User: The site on this target is a chemical mixture: nonpolar side chains that would rather be buried sit among charged ones that must not be left without a partner. A binder has to satisfy both. The target is the ferredoxin subunit of a non-heme iron oxygenase from Candidatus Aenigmatarchaeota archaeon, and the binder is a nanobody, a single antibody domain. Here are both chains.
Target: MEVKIGKLSDFTEGKMQKVIVNGKDLLVVNIGGTIYSIDDLCTHEECSLADGFIRGEVVTCPCHLAQFNVKTGKKVANPATGVNIADESSFKVKVENNEVFVEV
Starting binder: QVQLVESGGGSVQAGGSLRLSCAASGNIVRPITMGWFRQGPGKEREGVASIRSSSGSTYYTDSVKGRFTISQDNAKNTIYLQMNSLKPEDTAMYFCAGLFTIRTSSGSLERALYWGRGTQVTVSS

Backbone model:
């Protein structure tokens, strides 16, 4: 199901945003003009990744410093607790006529 | 800009103790989460312990529970790792990492992640 989440201009390059779509929290980020989205809830203890830090394509969870690639959802680093965690789900993003849609 | 400096590493015999410190300095408004990671010879870096700065809540990897204690002194932006009953498998480079709210030169608040350069811990049998 495709859901409009905003205009392309709403998503500033290098900035993370949390967007709620049908009750699902999504992390949305603009990298180099391309919009990516993964689940916003850290797979460790469901902290919001949007409250963390992003550098390049890697987001760091604020709670225990787990890291994920925002393009793919793949885990980059387990949290500081040493717990082995799962990848995040990633979602397809489409931009049409300067409007941004996510497929959930 | 924030700098994290680890200290307290060294060599010790199995069963001994060491205390690591990590002092953060720079344009810090407040720490959010700080923690210790380690990387042993030929191994991937792994989490050891973390502390949520506001609540003081602590978390440990299973292999160090009951032996290691993380603590904080928020007035000094410093965390510690007390390592007791050390084992040869604890031998590693220990890194401090922290996520901070910082004040930029424009006066804005931002979050940023910083890493220390590490301190070596060597435990001989």
């Amino acid at each position: 199901m495709e859901v409009k989440i905003g205009k392309l201009s709403d998503f500033t390059e290098g900035k993370m945003q949390k967007v709620i779509v049908n009750g699902k929290d999504l992390l949305v980020v603009n990298i180099g003009g391309t919009i990516y989205s993964i689940d916003d809830l850290c797979t460790h203890e469901e902290c919001s990744l949007a409250d963390g830090f992003i550098r390049g394509e890697v987001v760091t969870c604020p709670c225990h410093l787990a890291q994920f690639n925002v393009k793919t959802g793949k885990k980059v680093a387990n949290p500081a607790t040493g717990v082995n965690i799962a990848d995040e789900s990633s979602f397809k993003v489409k931009v049409e006529n300067n409007e941004v849609f996510v497929e959930v | 800009q924030v700098q994290l400096v680890e200290s307290g590493g060294g060599s010790v015999q199995a069963g001994g103790s060491l205390r690591l410190s990590c002092a953060a300095s720079g344009n810090i408004v407040r720490p959010i989460t700080m923690g210790w990671f380690r990387q042993g010879p030929g191994k991937e870096r792994e989490g050891v312990a973390s502390i949520r700065s506001s609540s003081g809540s602590t978390y440990y990897t299973d292999s160090v529970k009951g032996r290691f204690t993380i603590s904080q002194d928020n007035a000094k932006n410093t965390i510690y790792l007390q390592m007791n009953s050390l084992k040869p498998e604890d031998t590693a480079m220990y890194f401090c990492a922290g996520l901070f709210t910082i004040r930029t030169s424009s006066g804005s608040l931002e979050r940023a992640l910083y890493w220390g350069r590490g301190t070596q811990v060597t435990v001989s049998s």
What does the surface look like, and what happens with R52Y + L99V?

Reply: Residues are counted straight along each chain. The target's Phe53, Pro62 and Leu65 are nonpolar, its Lys15 and Arg55 are positive, and its Asp51 is negative. The structures and the scores, which judge the binding interface, are all computer predictions; nothing here is measured.

Arg52 is in the binder's CDR2 and Leu99 in its CDR3. The starting model has no trustworthy placement on the target, so neither has contacts worth listing. With both replacements, predicted binding is reduced, and the starting binder remains the reference. The new design has no reliable placement either, so the contacts cannot explain the drop.

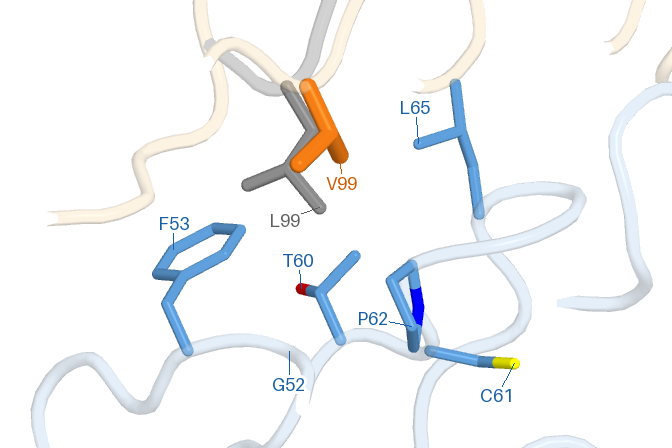
Close-up of L99V near the target's Phe53, Pro62 and Leu65, with the old side chain gray, the new one orange and the target blue. Only one of the repeated predictions is pictured each time, with dashes for its possible hydrogen bonds; only those that persist from model to model count as bonds in the text.

User: What about the same two positions with different side chains, R52S + L99F?

Reply: Again Arg52 and Leu99 start without dependable contacts. This design is inferior by the score, and the reference stays. Serine is small and uncharged and phenylalanine is large and aromatic, but with no settled pose before or after, the model offers no reason for the result.

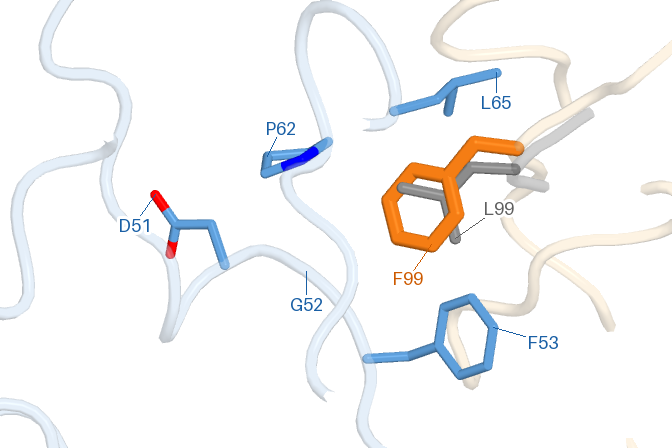
Close-up of L99F near the target's Asp51, Phe53, Pro62 and Leu65.

User: Now S50A + Y59T, both in CDR2?

Reply: Ser50 and Tyr59 also begin with no reliable contacts. This design is predicted to bind better, and it becomes the reference with both replacements kept. The binder now has a confident placement: Ala50 lies lightly against the target's His64 and Ala80, and Thr59 packs against His64 and Thr81. A small nonpolar residue at 50 plausibly suits the neighboring Ala80, though the pair cannot be separated.

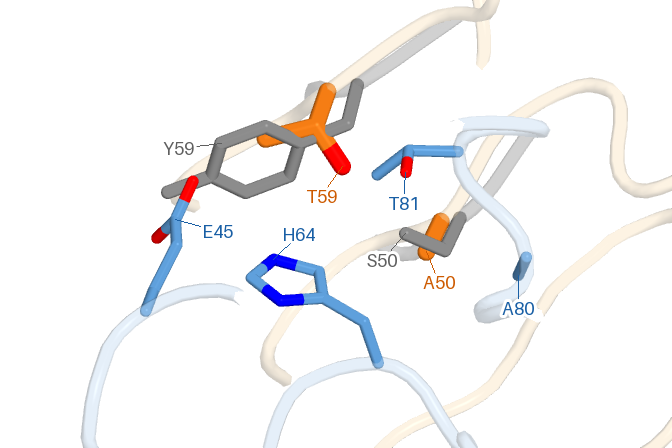
Close-up of S50A and Y59T near the target's His64, Ala80 and Thr81.

User: From that reference, how does I32L + T33N + A50I + A97P do?

Reply: In the reference, CDR1 supplies Ile32, which grazes the target's Pro62, and Thr33, whose side chain hydrogen-bonds to the Pro62 backbone and packs against Cys63 and Leu65. Ala50 touches His64 and Ala80 lightly, and Ala97 in CDR3 grazes Leu65. Predicted affinity falls sharply, so none of the four is kept. The confident placement disappears, and with it every one of these contacts. Isoleucine may be too bulky where Ala50 fits, but four changes at once leave the cause open.

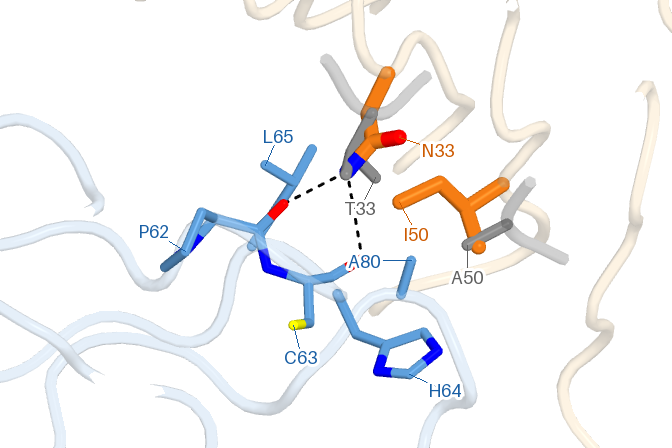
Close-up of T33N and A50I near the target's Pro62, Cys63, His64, Leu65 and Ala80.

User: And A50S + T59Y + T101I + A112G?

Reply: Ala50 and Thr59 have the CDR2 contacts just described. In CDR3, Thr101 has no steady contact and Ala112 lightly touches the target's Phe53. The design is predicted to bind far more weakly, and the reference stands. No confident placement remains. Two of the replacements restore the starting serine and tyrosine, so it is plausible that serine's polarity suits position 50 less well than alanine, but the set does not isolate it.

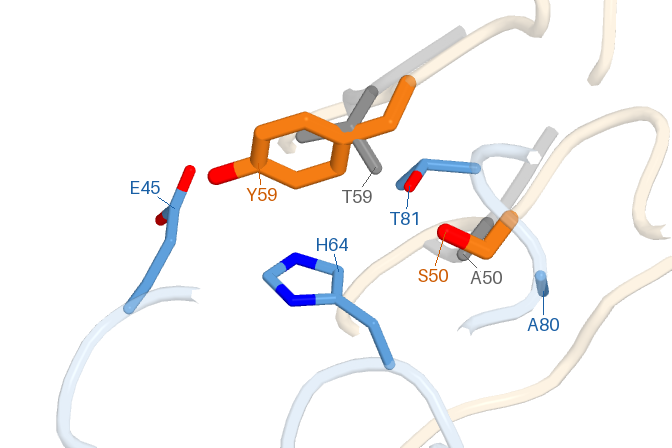
Close-up of A50S and T59Y near the target's His64, Ala80 and Thr81.

User: What if CDR3 changes among nonpolar residues only: L99F + A112L + L113I?

Reply: Leu99 packs against the target's Phe53 and Pro62, Ala112 lightly touches Phe53, and Leu113 packs against Phe53 and Thr60. By the score this design is greatly inferior, and the reference is unchanged. The placement is lost. All three new residues are nonpolar, so the likely inference is that size and shape matter here as well as greasiness.

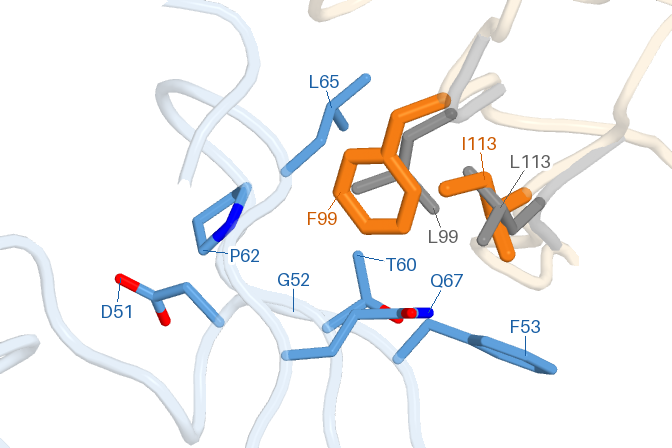
Close-up of L99F and L113I near the target's Phe53, Thr60, Pro62 and Leu65.

User: T33W + L113M?

Reply: Thr33 holds the Pro62 backbone through its side chain and packs against Cys63 and Leu65, while Leu113 packs against Phe53 and Thr60. Predicted binding is heavily reduced, and neither replacement is carried forward. No dependable contacts survive. Tryptophan is much larger than threonine and may not fit, though methionine changes at the same time.

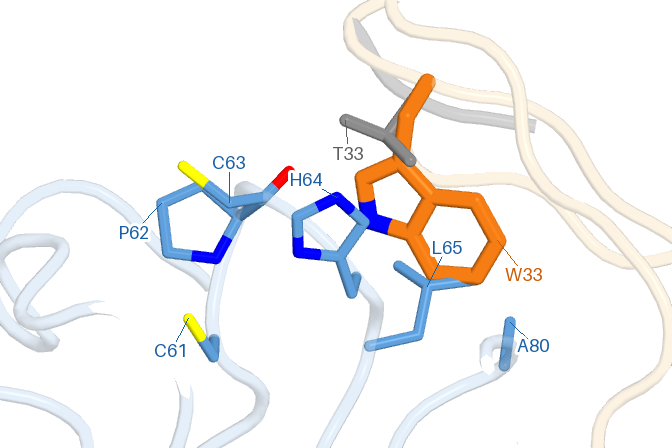
Close-up of T33W, laid onto the earlier design's pose, near the target's Pro62, Cys63, His64 and Leu65.

User: A single replacement next, Y114D?

Reply: Tyr114, late in CDR3, makes no steady contact with the target. Predicted binding is essentially unchanged, and the reference keeps its tyrosine. Asp114 makes no steady contact either, which probably explains why even a change from aromatic to negatively charged matters so little in this pose.

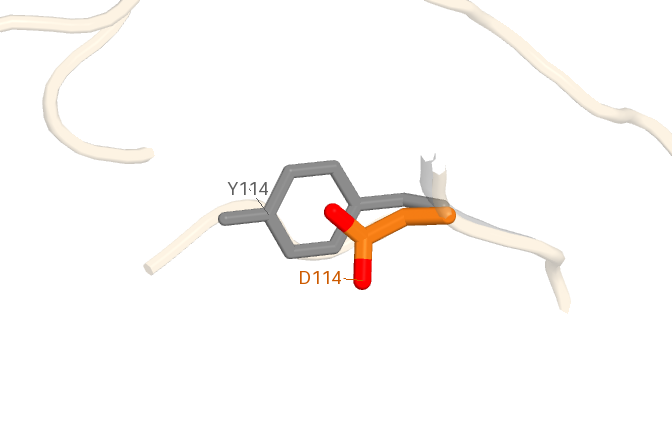
Close-up of Y114D, with no target residue close enough to be drawn.

User: How about T33V + A97P?

Reply: Thr33 brings its hydrogen bond to the Pro62 backbone and its packing on Cys63 and Leu65; Ala97 only grazes Leu65. This design is superior by the score and becomes the reference, with both replacements kept. Val33 gives up the hydrogen bond but packs against Pro62, Cys63 and Leu65, and Pro97 now packs against Leu65. More nonpolar surface against a nonpolar patch is the likely reason, with credit shared between the two.

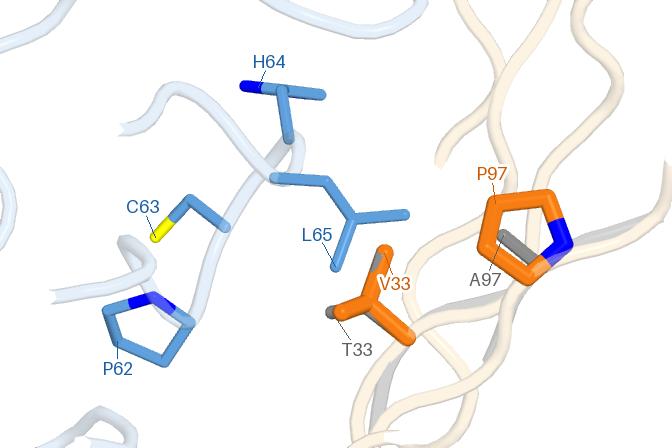
Close-up of T33V and A97P near the target's Pro62, Cys63, His64 and Leu65.

User: Then G35Q + L99I + R111Y + A112F?

Reply: Gly35 in CDR1 grazes the target's Leu65, Leu99 packs against Phe53 and Pro62, and Ala112 lightly touches Phe53. Arg111 does more: its side chain hydrogen-bonds to the backbone of the target's Ala50, Asp51 and Gly52, and it packs against Asp51. Predicted affinity falls by a large margin, and the reference stays. The confident placement is gone. Losing a positive charge beside the negative Asp51 may contribute, but no single change is isolated.

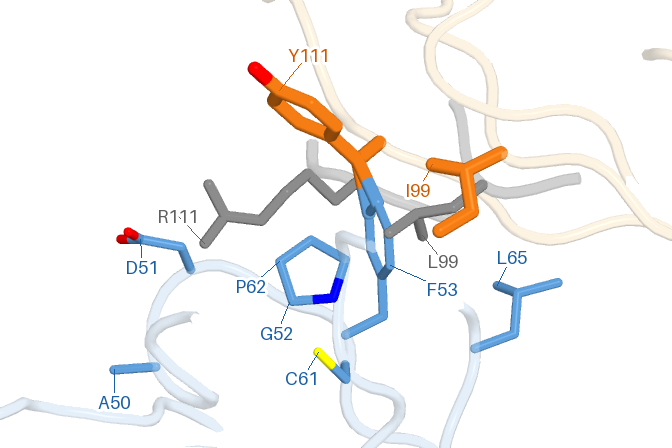
Close-up of L99I and R111Y near the target's Asp51, Gly52, Phe53, Pro62 and Leu65.

User: T59A + E110W + A112V + Y114D?

Reply: Thr59 packs against the target's Thr81, Glu110 in CDR3 lightly touches Lys15, Ala112 lightly touches Phe53, and Tyr114 has no steady contact. The design is predicted to bind more tightly, so all four replacements enter the reference. Yet the new contacts are modest: Ala59 touches His64 and Thr81 lightly, Val112 does the same with Phe53 and Arg55, and Trp110 and Asp114 hold nothing steadily. The unchanged Leu113 gains a backbone hydrogen bond to Arg55. These contacts do not fully explain the gain.

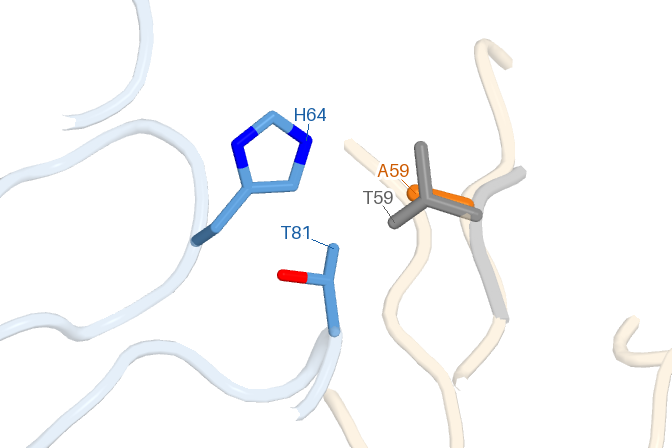
Close-up of T59A near the target's His64 and Thr81.

User: Now L113G, alone?

Reply: Leu113 packs against the target's Phe53 and Thr60, and its backbone hydrogen-bonds to Arg55. Predicted binding is improved, and Gly113 is carried forward. Gly113 itself merely brushes Phe53, but the whole pose shifts. The binder's framework residue Phe37 leaves Pro79 and Ala80 to pack against Gln67, while Arg45 hydrogen-bonds to Gln67 and packs against Val76. A backbone hydrogen bond between Val48 and the target's Ala80 is lost. Removing the bulky side chain may let the binder settle differently; since this is the only change, the gain belongs to it.

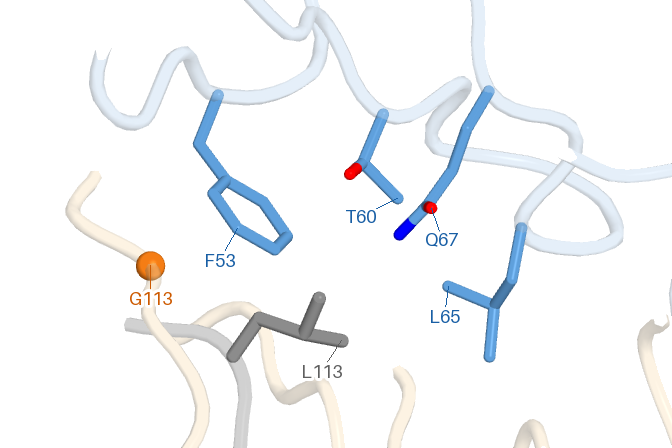
Close-up of L113G near the target's Phe53, Thr60, Leu65 and Gln67.

User: P97L + G98R + R111P + G113R?

Reply: All four are in CDR3. Pro97 lightly touches the target's Phe53 and Leu65, Gly98 and Gly113 each brush Phe53, and the Arg111 side chain hydrogen-bonds to the Asp51 backbone. This design is predicted to bind much worse, and the reference holds. Its placement is no longer confident. Two large, charged arginines beside nonpolar Phe53 are a plausible problem, although Arg111 is lost as well.

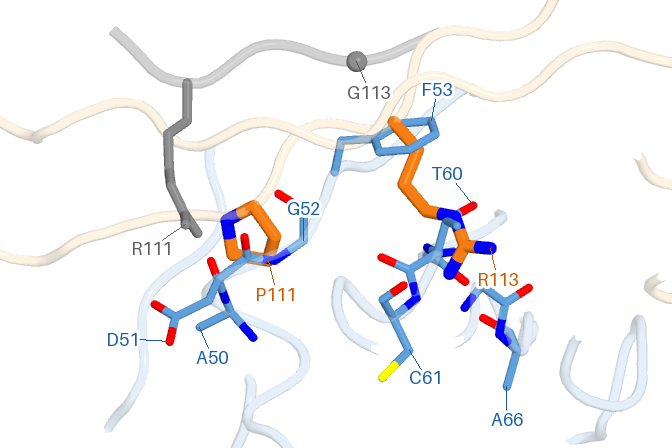
Close-up of R111P and G113R, laid onto the earlier design's pose, near the target's Asp51, Gly52, Phe53, Thr60 and Leu65.

User: V33L + A50G + A59P + L99F?

Reply: Val33 packs against the target's Pro62 and Leu65, Ala50 packs against Leu65, Ala59 lightly touches His64, Ala80 and Thr81, and Leu99 packs against Gly52, Phe53 and Pro62. The design is far inferior by the score, and nothing is kept. Many contacts nevertheless survive. Leu33 keeps both partners, Pro59 packs against all three of its own, and Pro97 packs against Leu65. Gly50 has only light contact with Leu65 and Ala80, and Phe99 loses Pro62. Those losses look too small to explain so large a drop.

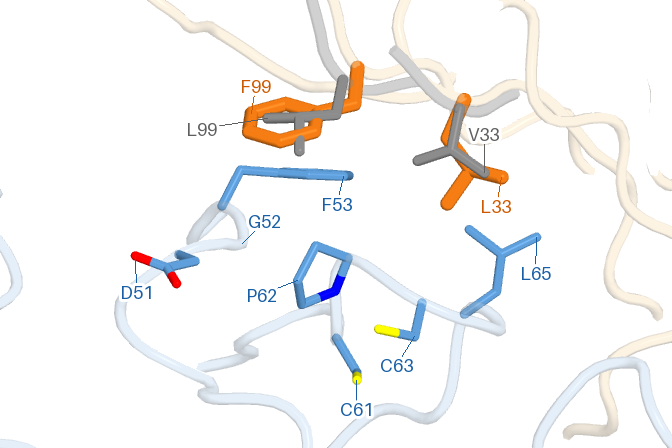
Close-up of V33L and L99F near the target's Gly52, Phe53, Pro62, Cys63 and Leu65.

User: R52N + A59T + W110E?

Reply: The Arg52 side chain hydrogen-bonds to the target's Pro62 backbone, Ala59 has light contact with His64, Ala80 and Thr81, and Trp110 packs against Lys15. Predicted affinity rises, and all three replacements join the reference. Asn52 has no steady contact, but Thr59 packs against His64 and Thr81 and its side chain hydrogen-bonds to the Ala80 backbone. Glu110 forms a salt bridge with Lys15. Elsewhere, Tyr60 pairs with Ala80 backbone to backbone, and Trp115 packs against Gln67. Opposite charges meeting at Lys15 may help, but the three changes are not separated.

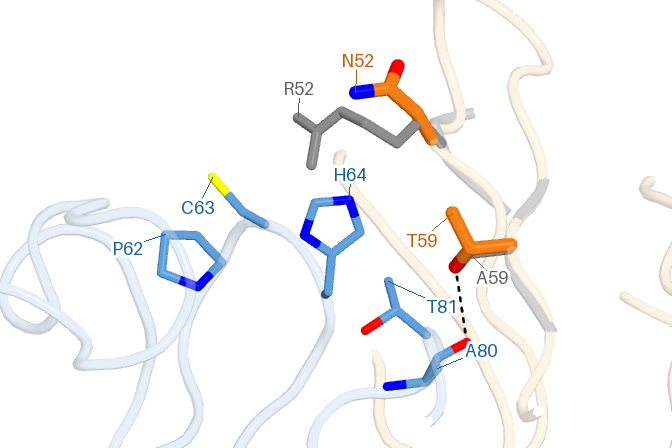
Close-up of R52N and A59T near the target's Pro62, His64, Ala80 and Thr81.

User: And T59F + E110Q?

Reply: Thr59 and Glu110 start with the contacts just gained. Predicted binding is about the same, so the reference keeps threonine and glutamate. Phe59 still packs against His64 and Thr81 but loses the hydrogen bond to Ala80. Gln110 barely reaches Lys15 without the salt bridge, and Trp115 no longer packs against Gln67. Phenylalanine's larger nonpolar surface may compensate; the contacts alone would suggest a loss.

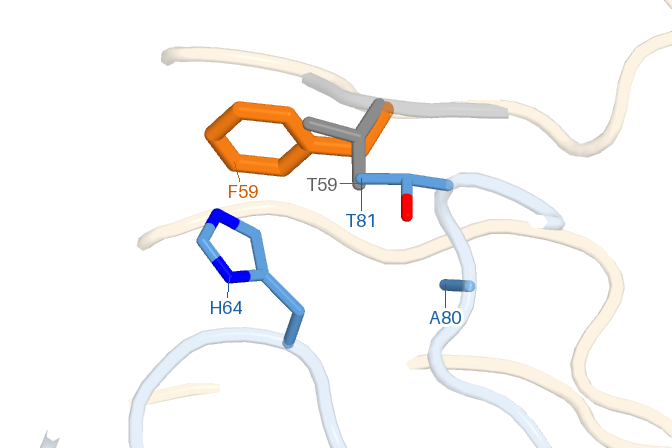
Close-up of T59F near the target's His64, Ala80 and Thr81.

User: Which design ends up best, and what holds it in place?

Reply: The reference from R52N + A59T + W110E, which is predicted to bind far better than the starting binder.
Best design: QVQLVESGGGSVQAGGSLRLSCAASGNIVRPIVMGWFRQGPGKEREGVAAINSSSGSTTYTDSVKGRFTISQDNAKNTIYLQMNSLKPEDTAMYFCPGLFTIRTSSGSLERVGDWGRGTQVTVSS

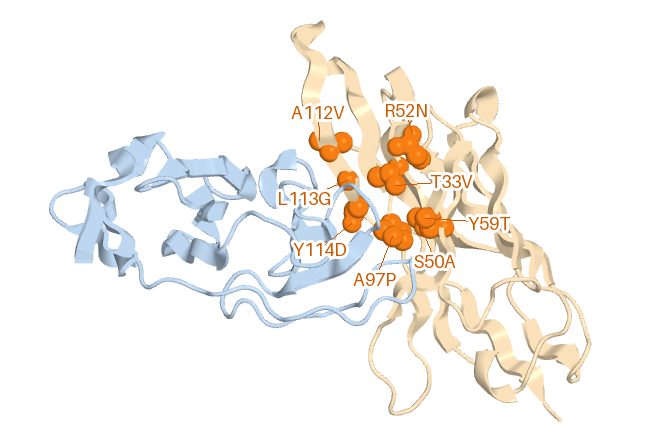
The whole complex, with the target pale blue, the binder pale orange and the side chains that differ from the start shown as orange spheres.

User: So what does this target want from a binder?

Reply: The predictions favor a nonpolar core with charges matched around it. Leu99 packs against Gly52, Phe53 and Pro62, and every design that replaces it with valine, isoleucine or phenylalanine scores worse, though always alongside other changes. Val33 covers Pro62 and Leu65; asparagine, tryptophan and leucine there all appear in poor combinations. Ala50 packs against Leu65, and serine, isoleucine and glycine fare no better in theirs. At these positions, favor compact nonpolar side chains of the size already present.

Around the core, Glu110 pairs with Lys15 and Asp114 with Arg55. Neither charge is proven essential: glutamine at 110 arrives in a design that scores about the same, and Y114D alone changes nothing in an earlier pose. Keeping Arg111 near Asp51 looks prudent, since both designs that lose it score far worse, again among other changes.

Position 59 is more tolerant. Threonine adds a hydrogen bond to the Ala80 backbone, yet alanine and phenylalanine also occur in designs that score well. Gly113 has the clearest support, because L113G is tested alone; avoid putting bulk back there.

The framework contributes too. Trp115 packs against Phe53, Arg55, Val58 and Gln67, Arg45 hydrogen-bonds to Gln67, and Gly47, Tyr60 and Thr61 pair with the target's backbone at Asn78 and Ala80. None of these is varied, so their importance is inferred from contacts alone. Above all, the predictions favor avoiding several simultaneous changes to the core, which repeatedly cost the design its confident placement.